Edits to a minibinder for acylphosphatase, with worked answers

The target is acylphosphatase (the sequence may be one domain of it): MRRIRLVIRGVVQGVGFRYSMQHIARGAGATGWVRNVTNGTVEAEVQGDAAAVETVLDWAAKGPRGGVVDGVSMTEMPTTPDESGFEIRRDA
The starting design, a 92-residue minibinder, is: EKVVHIIVVRIPKKKKKPKKIKKKNFKVKEEDGEITINANVEGIIMDSDGDYYLRFKLPYPPDLSEKELNDLIEKFIKAARKFLREYIKEEQ

Computed backbone of the complex, before any changes:
């Protein structure tokens, strides 16, 4: 089990990024959350086995067709026991 | 405690896989001059569309606020994208 914090930079808001990430994360069996940030980025925490986490990270580096991802930063963080679901959070 | 950032940068539509790049110094412009960031390349991945993704290991600068760190990461991403485009051009 791994947990990562992501910050996605580019033209990533208003392009369906959060909904697409939720779909990808749920399909990969990852838990966590994603949200828009007022500085224009998308921020997420993604937890799952190594393959699930890498699937979401690699997708996030590409993003949905309507967006442009300039880059993604990632840090490792402690896992959260008993987390379920992958949810879209309120904007920060 | 130190947090190591992994930066993932995408360069689309390349014909040739980049050669191994272990270590690269990136010069990043600041308001008061230039700084040099020493970044290790963790890996190079090509997806099914032929896009290249480079992962850079970026050490955590100990004296930066969250805002300063975010600004530095944005500048680093721009420098890394420029480097990757030029590097791939030279490799043909």
């Amino acid at each position: 089990m791994r947990r990562i914090r992501l910050v996605i930079r580019g033209v990533v808001q208003g392009v369906g990024f959060r909904y697409s990430m939720q779909h990808i994360a749920r399909g990969a069996g990852a838990t966590g959350w994603v949200r828009n940030v007022t500085n224009g980025t998308v921020e997420a925490e993604v937890q799952g086995d190594a393959a699930a986490v890498e699937t979401v990270l690699d997708w996030a580096a590409k993003g949905p067709r309507g967006g442009v991802v300039d880059g993604v930063s990632m840090t490792e963080m402690p896992t959260t026991p008993d987390e379920s679901g992958f949810e879209i959070r309120r904007d920060a | 405690e130190k947090v190591v950032h992994i930066i993932v940068v995408r360069i689309p539509k390349k014909k040739k896989k980049p050669k191994k790049i272990k270590k690269k110094n990136f010069k990043v412009k600041e308001e008061d001059g230039e700084i040099t960031i020493n970044a290790n390349v963790e890996g190079i991945i090509m997806d099914s569309d032929g896009d290249y993704y480079l992962r850079f290991k970026l050490p955590y600068p100990p004296d930066l606020s969250e805002k300063e760190l975010n600004d530095l990461i944005e500048k680093f991403i721009k420098a890394a994208r420029k480097f990757l485009r030029e590097y791939i051009k030279e490799e043909q």
Every structure and every verdict on binding below comes from computation, not from a laboratory measurement.

Trial 1. The first parent is the starting design. H5 lies on the binder's strand 1, and the edit H5F replaces its imidazole ring with a larger, nonpolar phenyl ring. Does the phenyl suit this position?
Result: H5F ranks lower than the parent, which stays in place. In the parent, H5 packs against the target's T75. With F5, the model finds no placement it can trust, so no new contact can be read. One possible reason is that a bulkier, fully nonpolar ring suits the polar T75 less well.

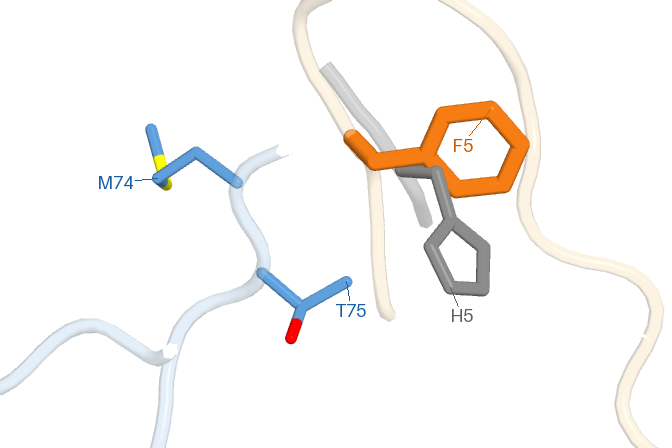
Close-up of H5F with the target's M74 and T75; the old side chain is gray, the new one orange and the target's residues blue. Only one of the repeated predictions is pictured each time, with dashes for its possible hydrogen bonds; the text goes by what most predictions agree on, which may be fewer bonds.

Trial 2. V9 is also on strand 1. The edit V9R exchanges a short nonpolar side chain for a long, positively charged one. How does the strand respond?
Result: Predicted affinity increases, and V9R becomes the new parent. V9 makes only slight contact with the target's D70, whereas R9 packs along the target's K62. The neighbors change too: V4 gains packing on S73 and T75, V3 and H5 lose T75, and the backbone pairing with M74 passes from I6 to H5. Two positive charges side by side are no obvious advantage, so the gain may come from the resettled strand rather than from R9 itself.

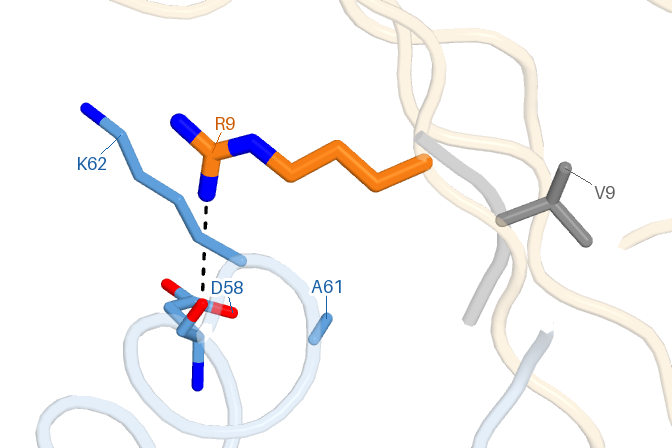
Close-up of V9R with the target's D58, A61 and K62, the old binder laid onto the new pose.

Trial 3. Three edits come together: H5T + I6V on strand 1, and L69Y on helix 1. The first two shorten side chains, and the third adds an aromatic ring with a hydroxyl. Does the set improve on the parent?
Result: Computed binding goes down by a large margin, and the parent stays. Before the edits, H5 pairs with M74 through its backbone and packs on it, I6 lightly meets V72 and S73, and L69 has no steady contact with the target. Afterward, the predicted pose is too uncertain to show what replaces these contacts. The trial cannot say which edit is responsible.

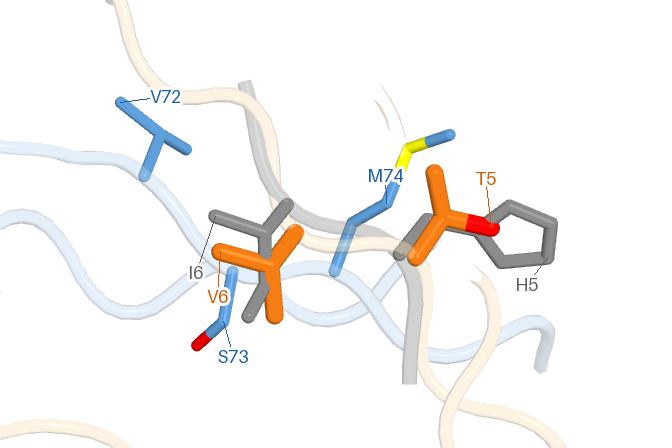
Close-up of H5T and I6V with the target's V72, S73 and M74.

Trial 4. Three positions on helix 1 change at once: N70T + E74Q + I77R. The set shortens a polar side chain, removes a negative charge and puts a positive charge where a nonpolar side chain was. What happens to the helix's hold on the target?
Result: The set is predicted to weaken binding severely, so the parent is kept. In the parent, N70 hydrogen-bonds to the target's R9, E74 lies close to R9, and I77 packs on D70 and G71. None of these contacts can be confirmed in the variant, whose pose is unreliable. Losing E74's negative charge near a positive arginine may contribute, but the three edits are not separated.

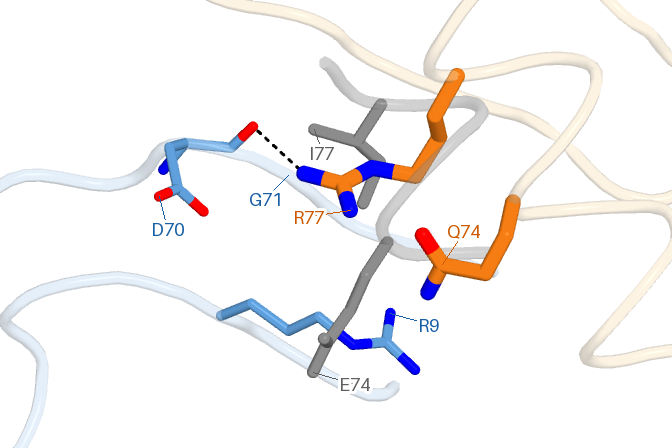
Close-up of I77R and E74Q with the target's R9, D70 and G71.

Trial 5. The edits are I6F on strand 1, Y53H on strand 4 and R81K on helix 1. One enlarges a nonpolar side chain, one trades a phenol for an imidazole, and one keeps a positive charge in a different form. Can the parent absorb all three?
Result: This combination ranks far lower, and the parent remains. There, I6 lightly touches V72 and S73; Y53 packs on A61 and its side chain hydrogen-bonds to the backbone of D58; R81 packs on D70 and bonds to its backbone. The variant has no dependable pose in which to look for these contacts. Lysine keeps arginine's charge but not its larger hydrogen-bonding group, which may matter at D70, though any of the three edits could be at fault.

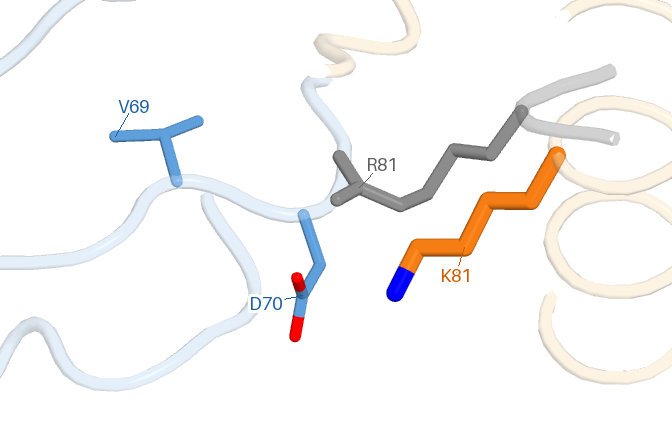
Close-up of R81K with the target's V69 and D70.

Trial 6. H5T + I6V return, this time with I45R, which places a positive charge on strand 3. Does this company suit them?
Result: The set is predicted to strengthen binding, and all three edits carry forward beside V9R. T5 keeps both the backbone pairing and the packing with M74, V6 packs on S73, and R45 forms a salt bridge with the target's D58, where I45 had no steady contact. The attraction between opposite charges at D58 is a likely contributor, though the trial does not isolate it. The result also shows that T5 and V6 are not harmful in every setting.

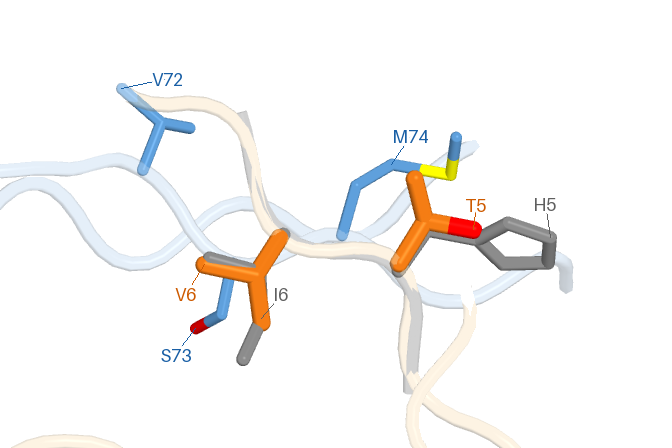
Close-up of H5T and I6V with the target's V72, S73 and M74.

Trial 7. The single edit V6R puts a long, charged side chain at the middle of strand 1. Is there a place for it?
Result: V6R is expected to reduce affinity greatly, and the parent holds. V6 packs on S73; with R6, the prediction no longer gives a confident arrangement. Arginine is much larger than valine and carries a charge, so it probably fits poorly where a compact nonpolar side chain sat.

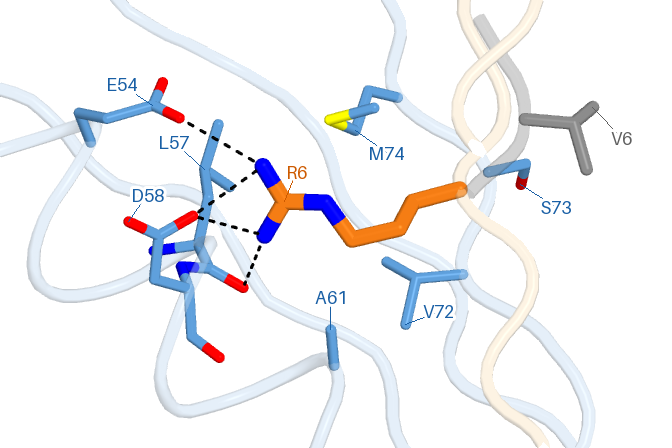
Close-up of V6R with the target's E54, L57, D58, A61, V72, S73 and M74.

Trial 8. The edits are K14N in a loop and L69Y + I73V on helix 1. I73V trims a nonpolar side chain slightly. Does the helix gain from the set?
Result: Predicted affinity decreases, and the parent is retained. I73 packs on the target's R9 and S73, but the shorter V73 keeps only R9. Positions 14 and 69 have no steady contact with the target before or after. The smaller side chain at 73 may therefore account for part of the loss, but the other two edits cannot be excluded.

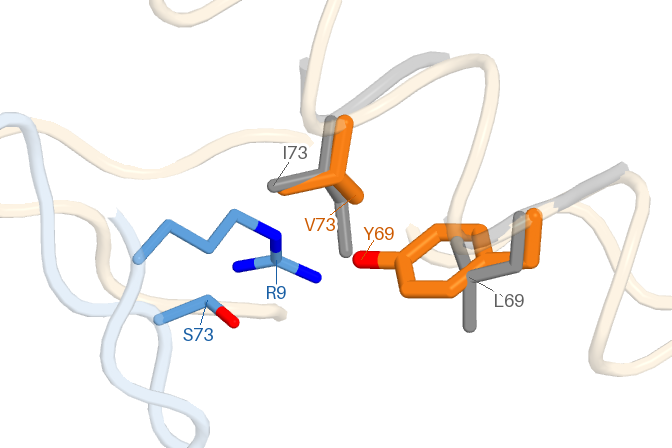
Close-up of I73V and L69Y with the target's R9 and S73.

Trial 9. On strand 4, the single edit R55E reverses a charge from positive to negative. What does the target make of the reversal?
Result: Computed binding falls steeply, so the parent stands. R55 forms salt bridges with the target's E54 and D58, and E55 leaves no trustworthy pose. The likely reason is plain: a negative side chain would face two negative residues, replacing attraction with repulsion.

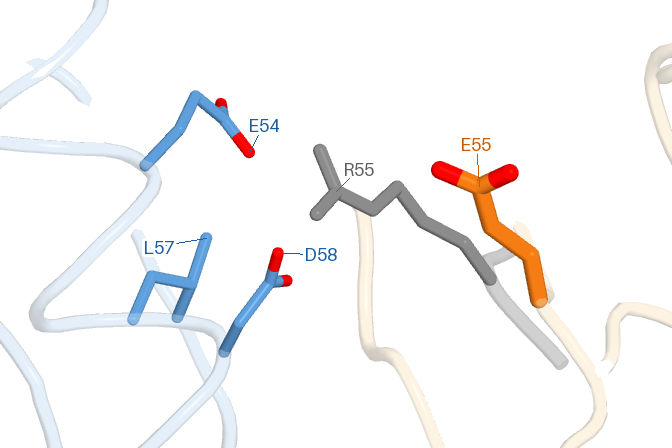
Close-up of R55E with the target's E54, L57 and D58, the variant laid onto the parent's pose.

Trial 10. Also on strand 4, the single edit Y53I removes an aromatic ring and its hydroxyl, leaving a smaller nonpolar side chain. Is the ring needed?
Result: Y53I ranks lower, and the parent is unchanged. Y53 packs on A61, while I53 has only light contact with D58. The salt bridge between the binder's D47 and the target's K62 also disappears. Isoleucine probably offers too little surface to replace the ring.

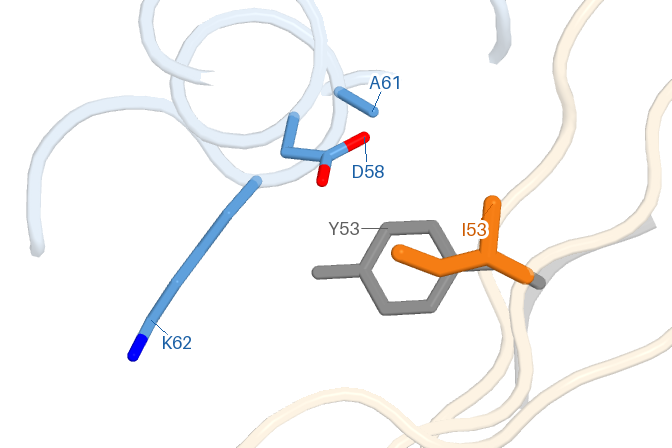
Close-up of Y53I with the target's D58, A61 and K62.

Trial 11. Three edits arrive together: V6A on strand 1, D49S in a loop and N70D on helix 1. They shrink one side chain, remove one negative charge and add another. How do they balance?
Result: The balance is strongly unfavorable: the set is predicted to weaken binding by a wide margin, and the parent stays. A6 still packs on S73, but S49 has only faint contact with K62, where D49 made a salt bridge. N70's hydrogen bond to R9 gives way to a salt bridge between D70 and the target's R5. The binder's E66 also pairs with R5 but comes near the target's negative E43, and V4 loses S73. Losing the charge attraction at K62 may hurt, but the blame cannot be assigned to one edit.

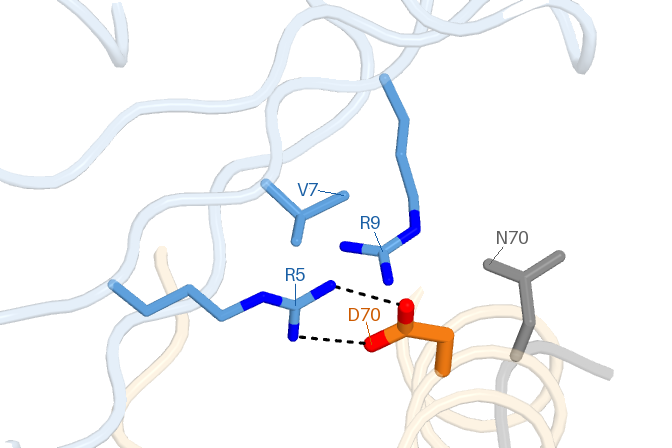
Close-up of N70D with the target's R5, V7 and R9.

Trial 12. The edits are V6K on strand 1, D47L on strand 3 and R81K on helix 1. One adds a charge, one removes a charge and one preserves it. Does the interface tolerate the exchange?
Result: The variant ranks far lower, leaving the parent in place. In the parent, V6 packs on S73, D47 forms a salt bridge with K62, and R81 holds D70 by packing, a salt bridge and a hydrogen bond to its backbone. The variant's pose is too doubtful to trace any of them. Leucine cannot supply D47's attraction to K62, which is one plausible cause among three.

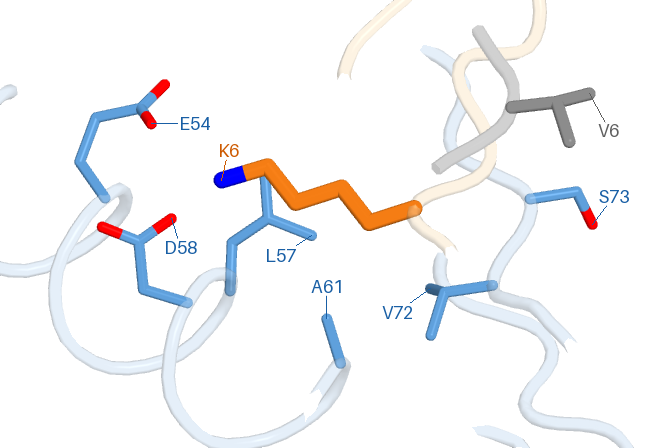
Close-up of V6K with the target's E54, L57, D58, A61, V72 and S73, the variant laid onto the parent's pose.

Trial 13. V6S + I7V on strand 1 and I73G on helix 1 all reduce side-chain size, and I73G removes the side chain altogether. Can the interface spare that bulk?
Result: Computed binding goes down sharply, and the parent is kept. V6 packs on S73, I7 packs on L57 and A61 while its backbone pairs with V72, and I73 packs on R9 and S73. No reliable contacts replace them. Less nonpolar surface is a reasonable explanation for the set, but not for any single member.

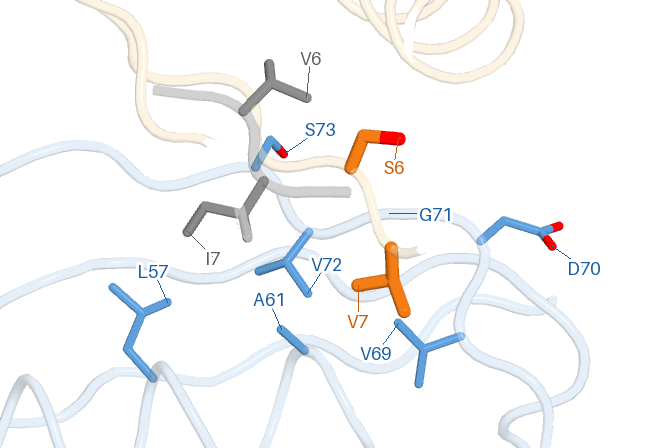
Close-up of I7V and V6S with the target's L57, A61, V69, D70, G71, V72 and S73, the variant laid onto the parent's pose.

Trial 14. T5I on strand 1 joins N70V + R81A on helix 1. All three replace a polar or charged side chain with a nonpolar one. Is the exchange favorable?
Result: It is expected to reduce affinity heavily, and the parent remains. T5 pairs with and packs on M74, N70 hydrogen-bonds to R9, and R81 bridges to D70. The model cannot place the variant with confidence. V70 and A81 cannot make the polar side-chain contacts of N70 and R81, a probable cost, although the edits are not tested apart.

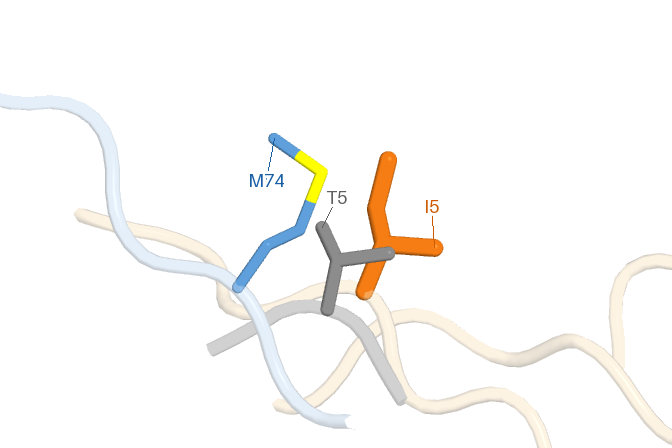
Close-up of T5I with the target's M74.

Trial 15. The single edit I73W puts a large aromatic side chain on helix 1. Does more surface mean a better fit?
Result: No; I73W ranks far lower, and the parent stays. W73 keeps the packing on R9 and S73 and adds G71 and V72, so the contacts alone do not explain the drop. Tryptophan's size may impose a cost elsewhere that the contacts do not show.

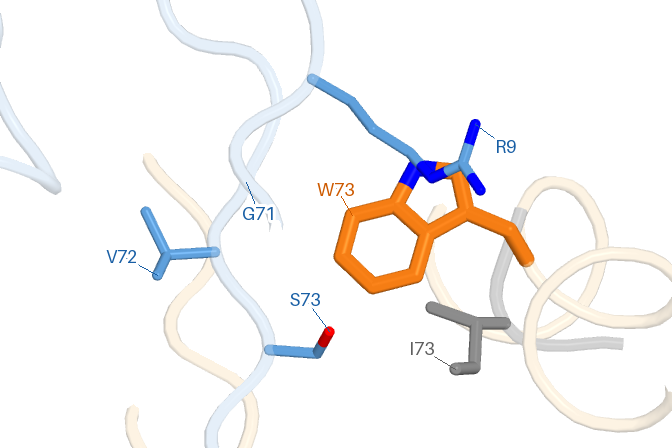
Close-up of I73W with the target's R9, G71, V72 and S73.

Trial 16. The edits are R10V on strand 1, I37G on strand 3 and N70D on helix 1. The first removes a positive charge, the second a side chain, and the third adds a negative charge. What is the net effect?
Result: Together they are predicted to strengthen binding, and all three carry forward. Positions 10 and 37 have no steady target contact before or after. D70 replaces N70's hydrogen bond with a salt bridge to the target's R9, and the binder's E74 gains one as well, while R55 loses its bridge to D58. Added negative charge near R9 is the likeliest benefit, though N70D is not tested alone.

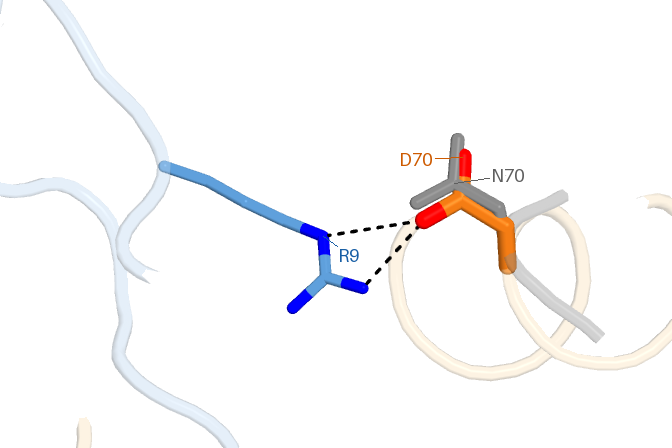
Close-up of N70D with the target's R9.

The last parent is therefore the overall best. It carries H5T, I6V, V9R, R10V, I37G, I45R and N70D, and it ranks far higher than the starting design.
The final design is: EKVVTVIVRVIPKKKKKPKKIKKKNFKVKEEDGEITGNANVEGIRMDSDGDYYLRFKLPYPPDLSEKELDDLIEKFIKAARKFLREYIKEEQ

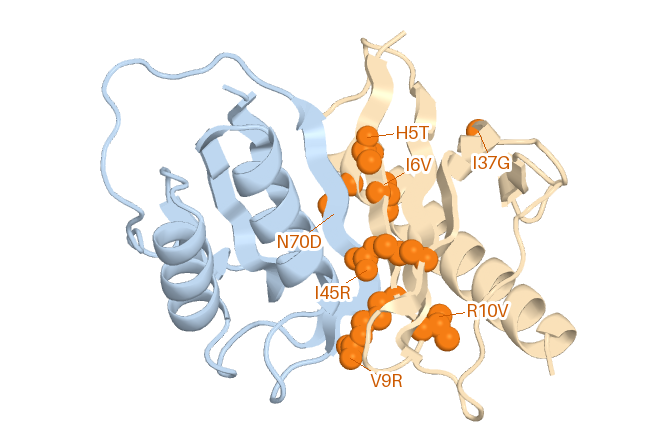
The whole final complex, with the target pale blue, the binder pale orange and the side chains that differ from the start shown as orange spheres.

What does this target want from a binder? The predictions favor a compact, nonpolar strand 1 against the target's S73, L57 and A61, with backbone pairing to V72 and M74. Valine serves well at position 6; arginine there fails alone, and lysine, serine, alanine and phenylalanine appear only in losing sets. Position 73 favors isoleucine: tryptophan fails alone, while valine and glycine lose in company. At position 53, tyrosine is preferred to isoleucine.

Charge should complement the target. Its acidic E54 and D58 favor positive side chains at binder positions 55 and 45, and reversing the charge at 55 is heavily penalized. Its K62 is met by aspartates at 47, 49 and 51; losing the charge at 47 or 49 occurs only in losing sets. Its R9 favors acidic residues at 70 and 74, with a caution: D70 appears in one losing set as well as a winning one. The predictions therefore advise against large or charged side chains at position 6, oversized ones at 73, and negative charge facing E54 and D58.